Student: Which surface of the target, a eukaryotic BolA-like protein, does this nanobody cover? Here are the sequences.

Target: MHAALAARLDAVHVKVTDVSGGCGSMFDIEVASEQFEGQSRVKQHRMVNEILKEEIKSMHGLTIRTMTPTQFANKA

Starting nanobody: EVQLVESGGGLVQPGGSLRLSCAASDYTFSIGYMGWYRQAPGKGREFVAAILGSIMMEYADSVKGRFTISRDNSKNTVYLQMNSLRAEDTAVYYCAATHDDPDDFEYWGQGTQVTVSS

Here is the predicted structure of the unmutated complex.
Amino acid sequence: MHAALAARLDAVHVKVTDVSGGCGSMFDIEVASEQFEGQSRVKQHRMVNEILKEEIKSMHGLTIRTMTPTQFANKA
Amino acid sequence: EVQLVESGGGLVQPGGSLRLSCAASDYTFSIGYMGWYRQAPGKGREFVAAILGSIMMEYADSVKGRFTISRDNSKNTVYLQMNSLRAEDTAVYYCAATHDDPDDFEYWGQGTQVTVSS
């Protein structure tokens, strides 16, 4: 997942956390990309969903956070 | 045309809980994405939480860990469980929804007032 998000979004930040204790069924994902600039939240989420479409089929839960590089920089 | 009906708002003490519901009343086409926004007096509308399908969710930083969004798969109904409420959560909460393929939320409810006051 990390590599796919980083490559396909040309992401400046990707953090993937298995929150199911290592079982691989529940994840928390942060991703920051210039490709999110000018896009609505709905569009940003659909982009992530399309990249992870196959992985999501085996998940029970996924919490994401999408950001522009500016939003990520301001968070820090 | 999709109609969104919110319920569950009200007055609650700090540290309390509320559960908001939003039902979509249109069987003509699927609703792929649902969410909640809020607007406090004197502020712009703020993202709270959203759910795509039944398992992919996002929360605003200010509510993550306290609020839980969920969705009934057999109905186009979304819920927002709000725990550990704070005065800062006081706002009108709006339900939002869209079809599977649009670029932004298309449908909005009328809003339900949530007031957190000691």

Tutor: It covers a helix bearing the target's R41, V42, H45, R46 and N49, and a neighbouring strand around L62 to T66. The binder's CDR2 lies along that strand, while CDR1 and CDR3 meet the helix. Numbering is sequential along each chain, with no antibody scheme. Every structure and binding outcome we discuss is computed, not measured.

Student: Take the starting nanobody as the reference. What does Y33F/L52N/I55N/Y59F do to binding?

Tutor: It is predicted to weaken binding greatly. In the reference, the binder's Y33 hydrogen-bonds to the target's H45, L52 rests on N49, I55 on I56, M59 and H60, and Y59 on T63. The mutant has no reliable placement, so we cannot tell which lost hydroxyl or hydrophobic side chain matters.

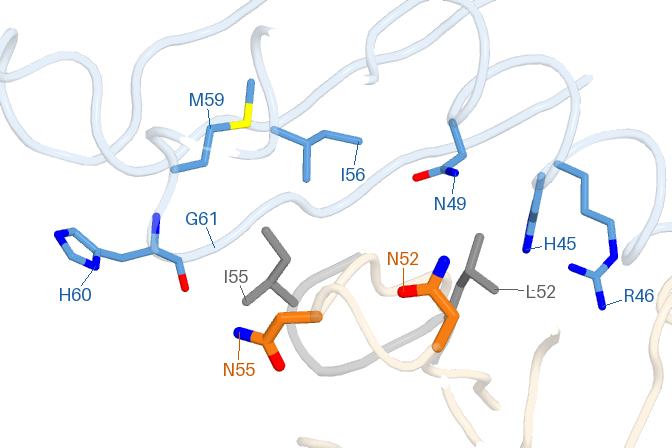
I55N and L52N laid onto the reference pose near H45, N49, I56 and M59, with old side chains gray, new ones orange and target residues blue. In every panel, a dashed line is a polar contact in that particular model; the text follows the consensus of the predictions, so the two can differ.

Student: I'm thinking about Y33N/E58D/D101Y/F105I. Is it worth it?

Tutor: Not for binding; little change is expected. N33 keeps the hydrogen bond to the target's H45 but loses the ring's packing. The shorter D58 still pairs with R41 but no longer reaches R65 or T66. Y101 stays peripheral, and I105 takes over against V42. Small gains elsewhere may offset the losses.

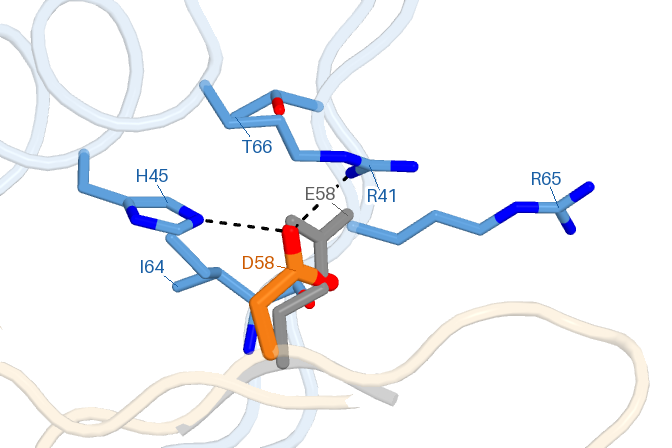
E58D beside the target's R41, H45, R65 and T66.

Student: Would you expect Y59D to help the binder engage the target?

Tutor: No, it should hinder engagement severely. The tyrosine lies against the target's T63, and with aspartate no dependable pose emerges. Losing that packing, or adding a charge beside the binder's E58, might be responsible.

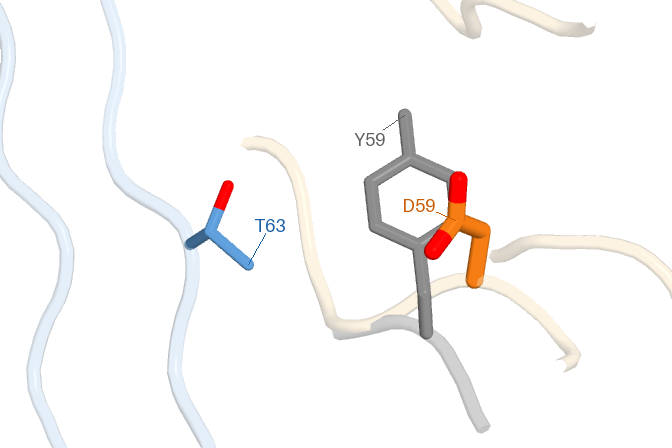
Y59D with the target's T63.

Student: Does A50T/M57R/P102R/F105M undermine what the reference does well?

Tutor: No, it is predicted to build on it, and this mutant becomes the reference. R57 keeps the backbone hydrogen bonds to the target's L62 and I64, and R102 keeps the one to R46. T50 brushes R41 as well as H45, while M105 eases off V42. Elsewhere, the binder's L52, I55 and D103 gain packing against H45, G61 and K43. The fit may be snugger, but no single mutation can take the credit.

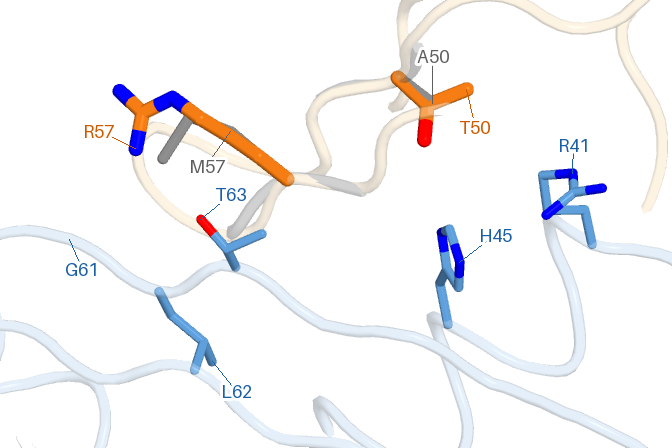
M57R and A50T near the target's R41, H45, L62 and T63.

Student: After G32D, does the binder bind more or less avidly?

Tutor: More avidly, the prediction says. Glycine makes no lasting contact, whereas aspartate forms a salt bridge with the target's R46. That charge pairing apparently outweighs a lost backbone hydrogen bond from the binder's D100 to the same arginine. D32 joins the reference.

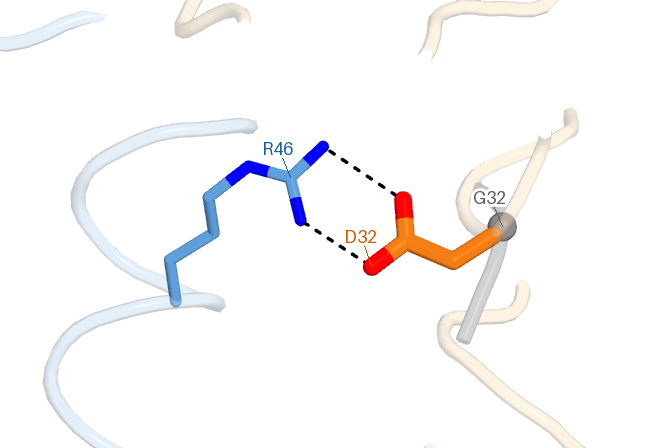
G32D with the target's R46.

Student: What does D100N do to binding?

Tutor: Nothing notable; predicted binding holds steady. Either side chain only grazes the target's R46, so this charge seems dispensable. The reference keeps D100.

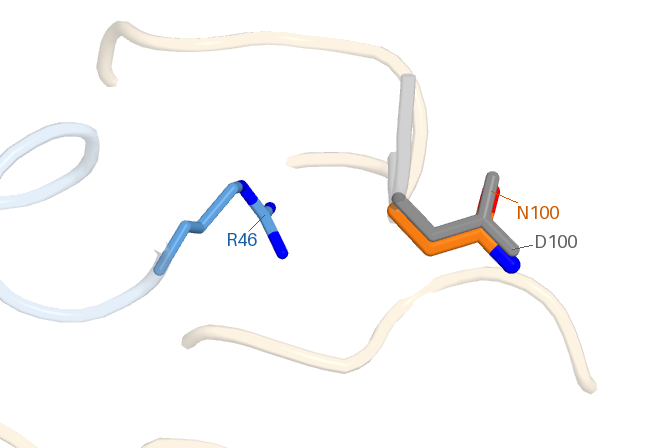
D100N with the target's R46.

Student: Is D32E/Y33N/Y59M/D104Q worth considering?

Tutor: Probably not; binding is predicted to fall. E32 loses the salt bridge to the target's R46 despite having the same charge, so length may matter. N33 only skims V42 and H45, M59 leaves T63, and Q104 remains marginal. New hydrogen bonds from the binder's T50 and E58 apparently cannot compensate.

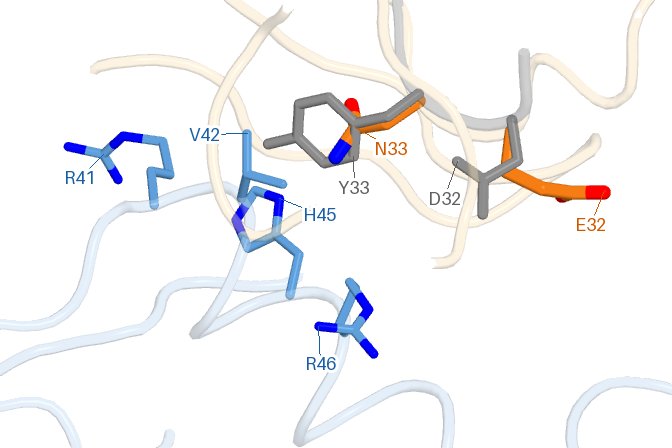
Y33N and D32E near the target's V42, H45 and R46.

Student: Would T50A/S54I/E58D/H99D help engagement?

Tutor: No, it should hinder it. A50 loses its light touch on the target's R41, and D58 falls short of R65 and T66. I54 finds no partner, and D99 keeps the backbone bond to R46. The shortened side chains are plausible causes, though an earlier mutant tolerates D58.

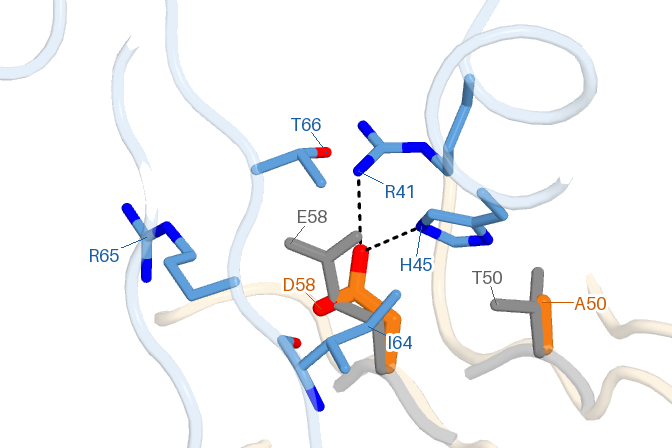
E58D and T50A near the target's R41, H45, R65 and T66.

Student: Does Y33N alone undermine the reference?

Tutor: Yes, predicted binding drops. Tyrosine covers the target's V42 and H45 and hydrogen-bonds to the histidine, while asparagine merely grazes V42. The binder's D103 also loses a salt bridge to R46. Bulk seems useful here. In the earlier neutral mutant, N33 keeps its bond to H45 and has different neighbours, which may mask the cost.

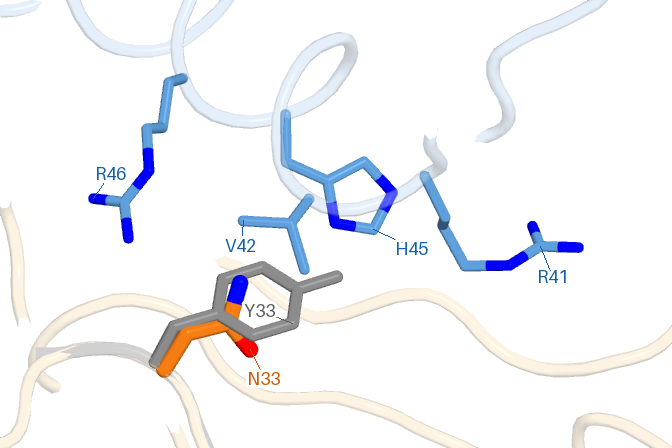
Y33N beside the target's V42, H45 and R46.

Student: With Y33M/E58M/Y59D, is binding more or less avid?

Tutor: More avid, as modelled, so this is the new reference. M33 gives up the hydrogen bond to the target's H45 but spreads across V42, H45 and R46. M58 trades its polar bonds for packing against R41, H45, I64 and T66. D59 makes a backbone bond to I64 and a salt bridge to R65, which the binder's D61 relinquishes. The binder's T50 and M56 now hydrogen-bond to H45. Since Y59D alone does so poorly in the starting design, its value evidently depends on its surroundings.

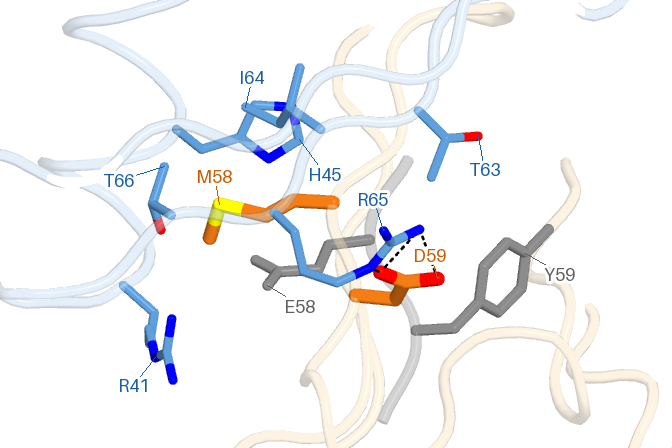
E58M and Y59D near the target's R41, H45, I64 and R65.

Student: What does D32F/M33W/D100K/R102K do to binding?

Tutor: It weakens predicted binding sharply. F32 forfeits the salt bridge to the target's R46, although W33 keeps the packing and hydrogen-bonds to H45. Both lysines bond to R46 through their backbones, and the binder's D103 shifts its salt bridge from K43 to R46. Removing acids and adding positive charge probably suits this basic helix poorly.

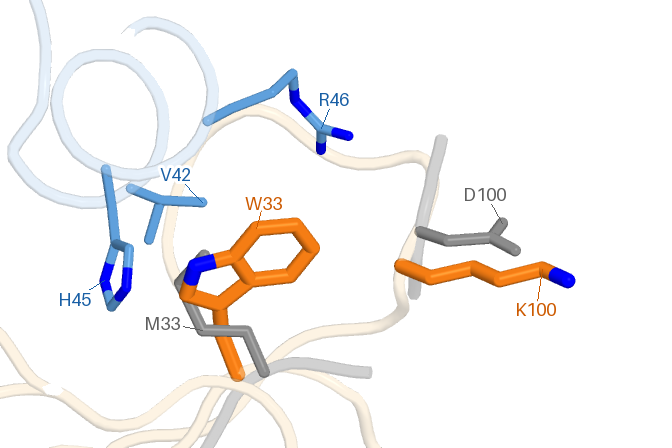
M33W and D100K near the target's V42, H45 and R46.

Student: How about M58E? Is it worth it?

Tutor: Probably not; a large fall in binding is predicted. Glutamate restores the salt bridge to the target's R41 and hydrogen-bonds to H45 and T66. Yet the binder's M33 loses its packing against R46, and M56 loses V48 and its backbone bond to H45. This isolates methionine's value in this background. Perhaps a partly buried charge is costly, especially beside another: both mutants pairing E58 with D59 fare very badly.

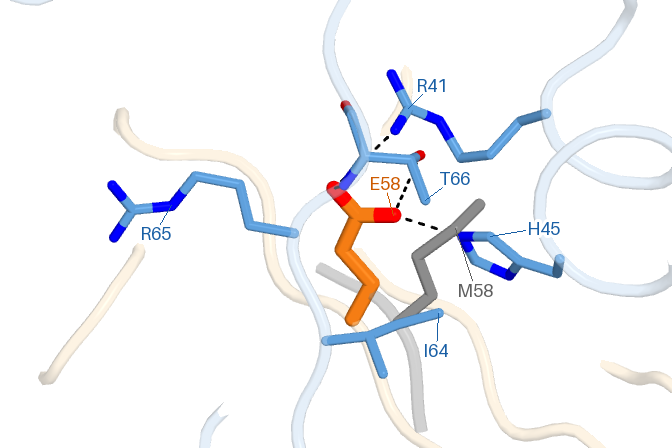
M58E beside the target's R41, H45, I64 and T66.

Student: Would you expect M33V/I55V/T98S/R102K to help?

Tutor: No, it should hinder engagement a great deal. V33 loses the target's V42 and H45, and V55 no longer reaches M59 or H60. S98 gains a hydrogen bond to R46 and K102 keeps its backbone bond, but the binder's D103 loses its salt bridge to K43. The smaller valines likely leave too much surface uncovered, though the blame cannot be divided.

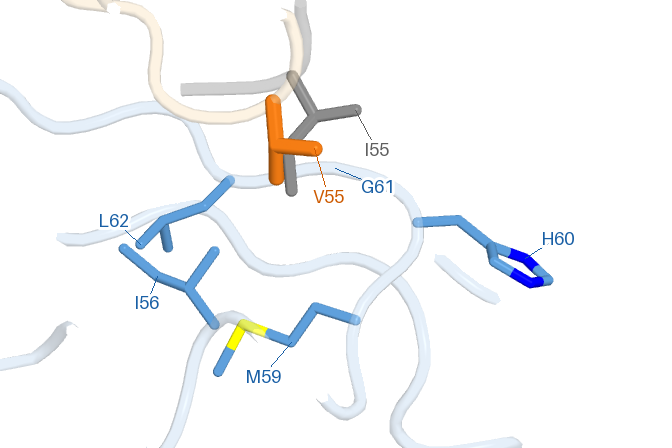
I55V near the target's I56, M59, H60 and G61.

Student: Does L52Y/D59W/T98K undermine the reference?

Tutor: Yes, severely, according to the prediction. Y52 extends onto the target's R46, and K98 puts a positive charge near it, while the binder's D32 and M33 lose their hold on that arginine. W59 lies against T63, giving up the bonds to I64 and R65. Crowding and repulsion around R46 may contribute.

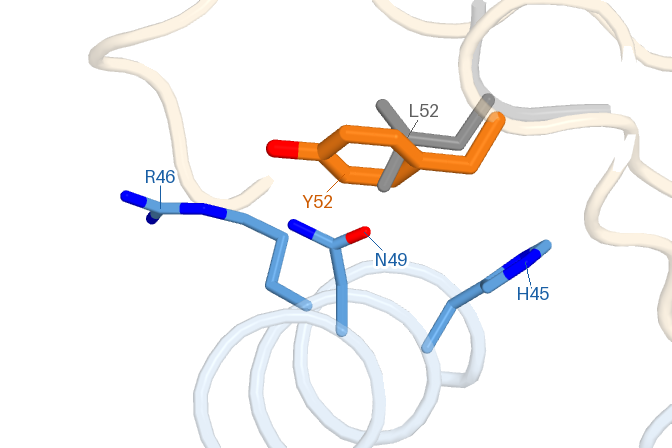
L52Y beside the target's H45, R46 and N49.

Student: After D104H, does it bind more or less avidly?

Tutor: Apparently neither; computed binding looks unchanged. Aspartate just brushes the target's S40 and V42, and histidine only V42, so little seems at stake. The reference stays.

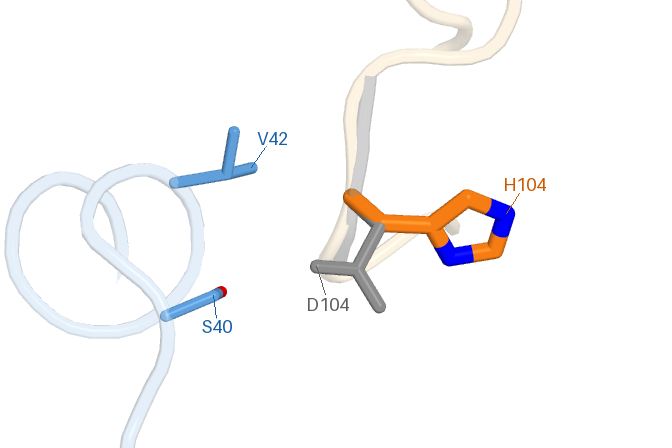
D104H near the target's S40 and V42.

Student: What does L52I do to binding?

Tutor: It is predicted to weaken it. Isoleucine meets the target's H45 and N49 just as leucine does, so the local contacts don't explain the drop. The binder's D103 loses its salt bridge to K43, perhaps because the different branching nudges the fit.

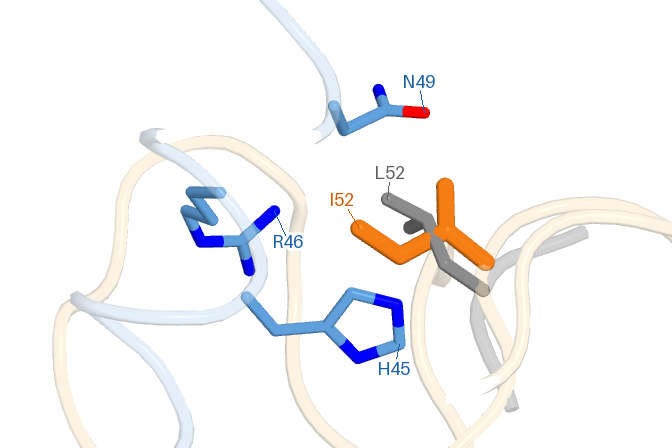
L52I beside the target's H45 and N49.

Student: I'm thinking about L52S. Worth it?

Tutor: Probably not; binding is predicted to fall steeply. Serine hydrogen-bonds to the target's N49 but gives up leucine's packing there and on H45. The binder's M56 also loses packing against H45 and V48, and I55 against G61. Leucine's size and shape seem to support the surrounding loop.

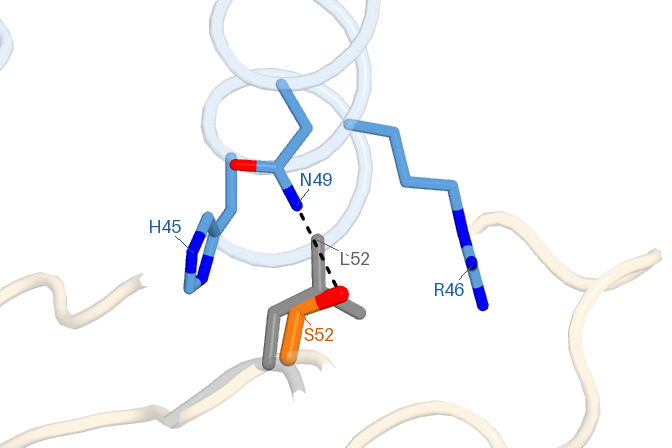
L52S beside the target's H45 and N49.

Student: Would D32P/R57D/R102K help it engage the target?

Tutor: No, it should hinder engagement strongly. D57 preserves the strand pairing and adds a hydrogen bond to the target's T63. But P32 loses the salt bridge to R46, K102 loses the backbone bond to it, and the binder's M33 slips off it too. A looser grip on R46 is a likely cause, though no mutation is isolated.

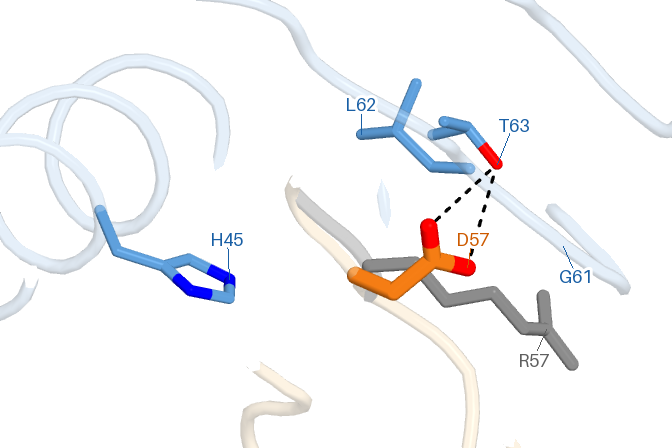
R57D near the target's G61, L62 and T63.

Student: Does I55L/D100P/D103S undermine the reference?

Tutor: Yes, predicted binding declines. L55 keeps the target's I56 and the backbone bond to L62 but loses M59, H60 and G61. S103 still bonds to S40 but lets go of K43, while P100 stays marginal. Either the lost packing or the lost charge pair could account for it.

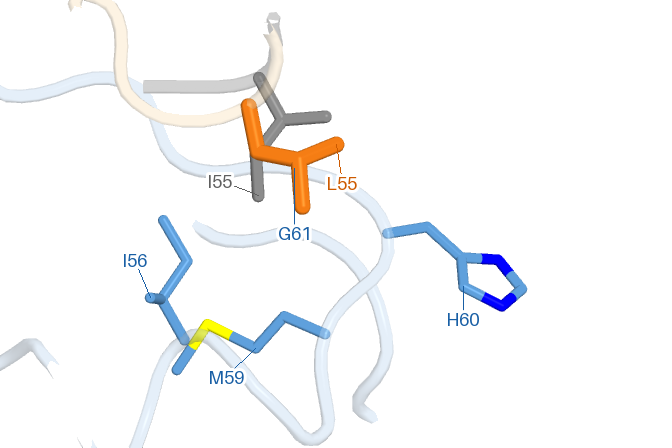
I55L near the target's I56, M59, H60 and G61.

Student: Which design comes out best overall?

Tutor: The one carrying G32D/Y33M/A50T/M57R/E58M/Y59D/P102R/F105M. It is predicted to bind far better than the start, with a confidently modelled interface.

Final nanobody: EVQLVESGGGLVQPGGSLRLSCAASDYTFSIDMMGWYRQAPGKGREFVATILGSIMRMDADSVKGRFTISRDNSKNTVYLQMNSLRAEDTAVYYCAATHDDRDDMEYWGQGTQVTVSS

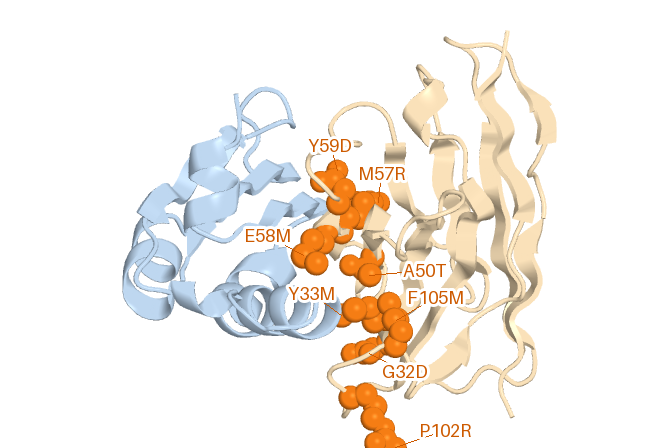
The whole final complex, with the target pale blue, the binder pale orange and side chains that differ from the start as orange spheres.

Student: So what does this target want from a binder?

Tutor: The predictions favor a CDR2 whose backbone, at 55, 57 and 59, pairs with the target's L62 and I64, backed by hydrophobic side chains around H45. On the binder, leucine at 52 and methionine at 58 have the most direct support. I55 covers the target's I56 to G61 patch, M56 spans helix and strand, and position 33 seems to need enough reach to cover V42 and H45.

They also favor well-placed acids facing the target's basic residues: D32 for R46, D103 for K43, and D59 for R65, the last seen to work only alongside M33 and M58. The binder's positions 100 and 104 tolerate the single changes tried.

They disfavor shrinking or reshaping the hydrophobic side chains at 33, 52 and 55, pairing E58 with D59, and probably adding lysines near the target's R46. Above all, they discourage giving up close packing merely to gain a hydrogen bond or salt bridge.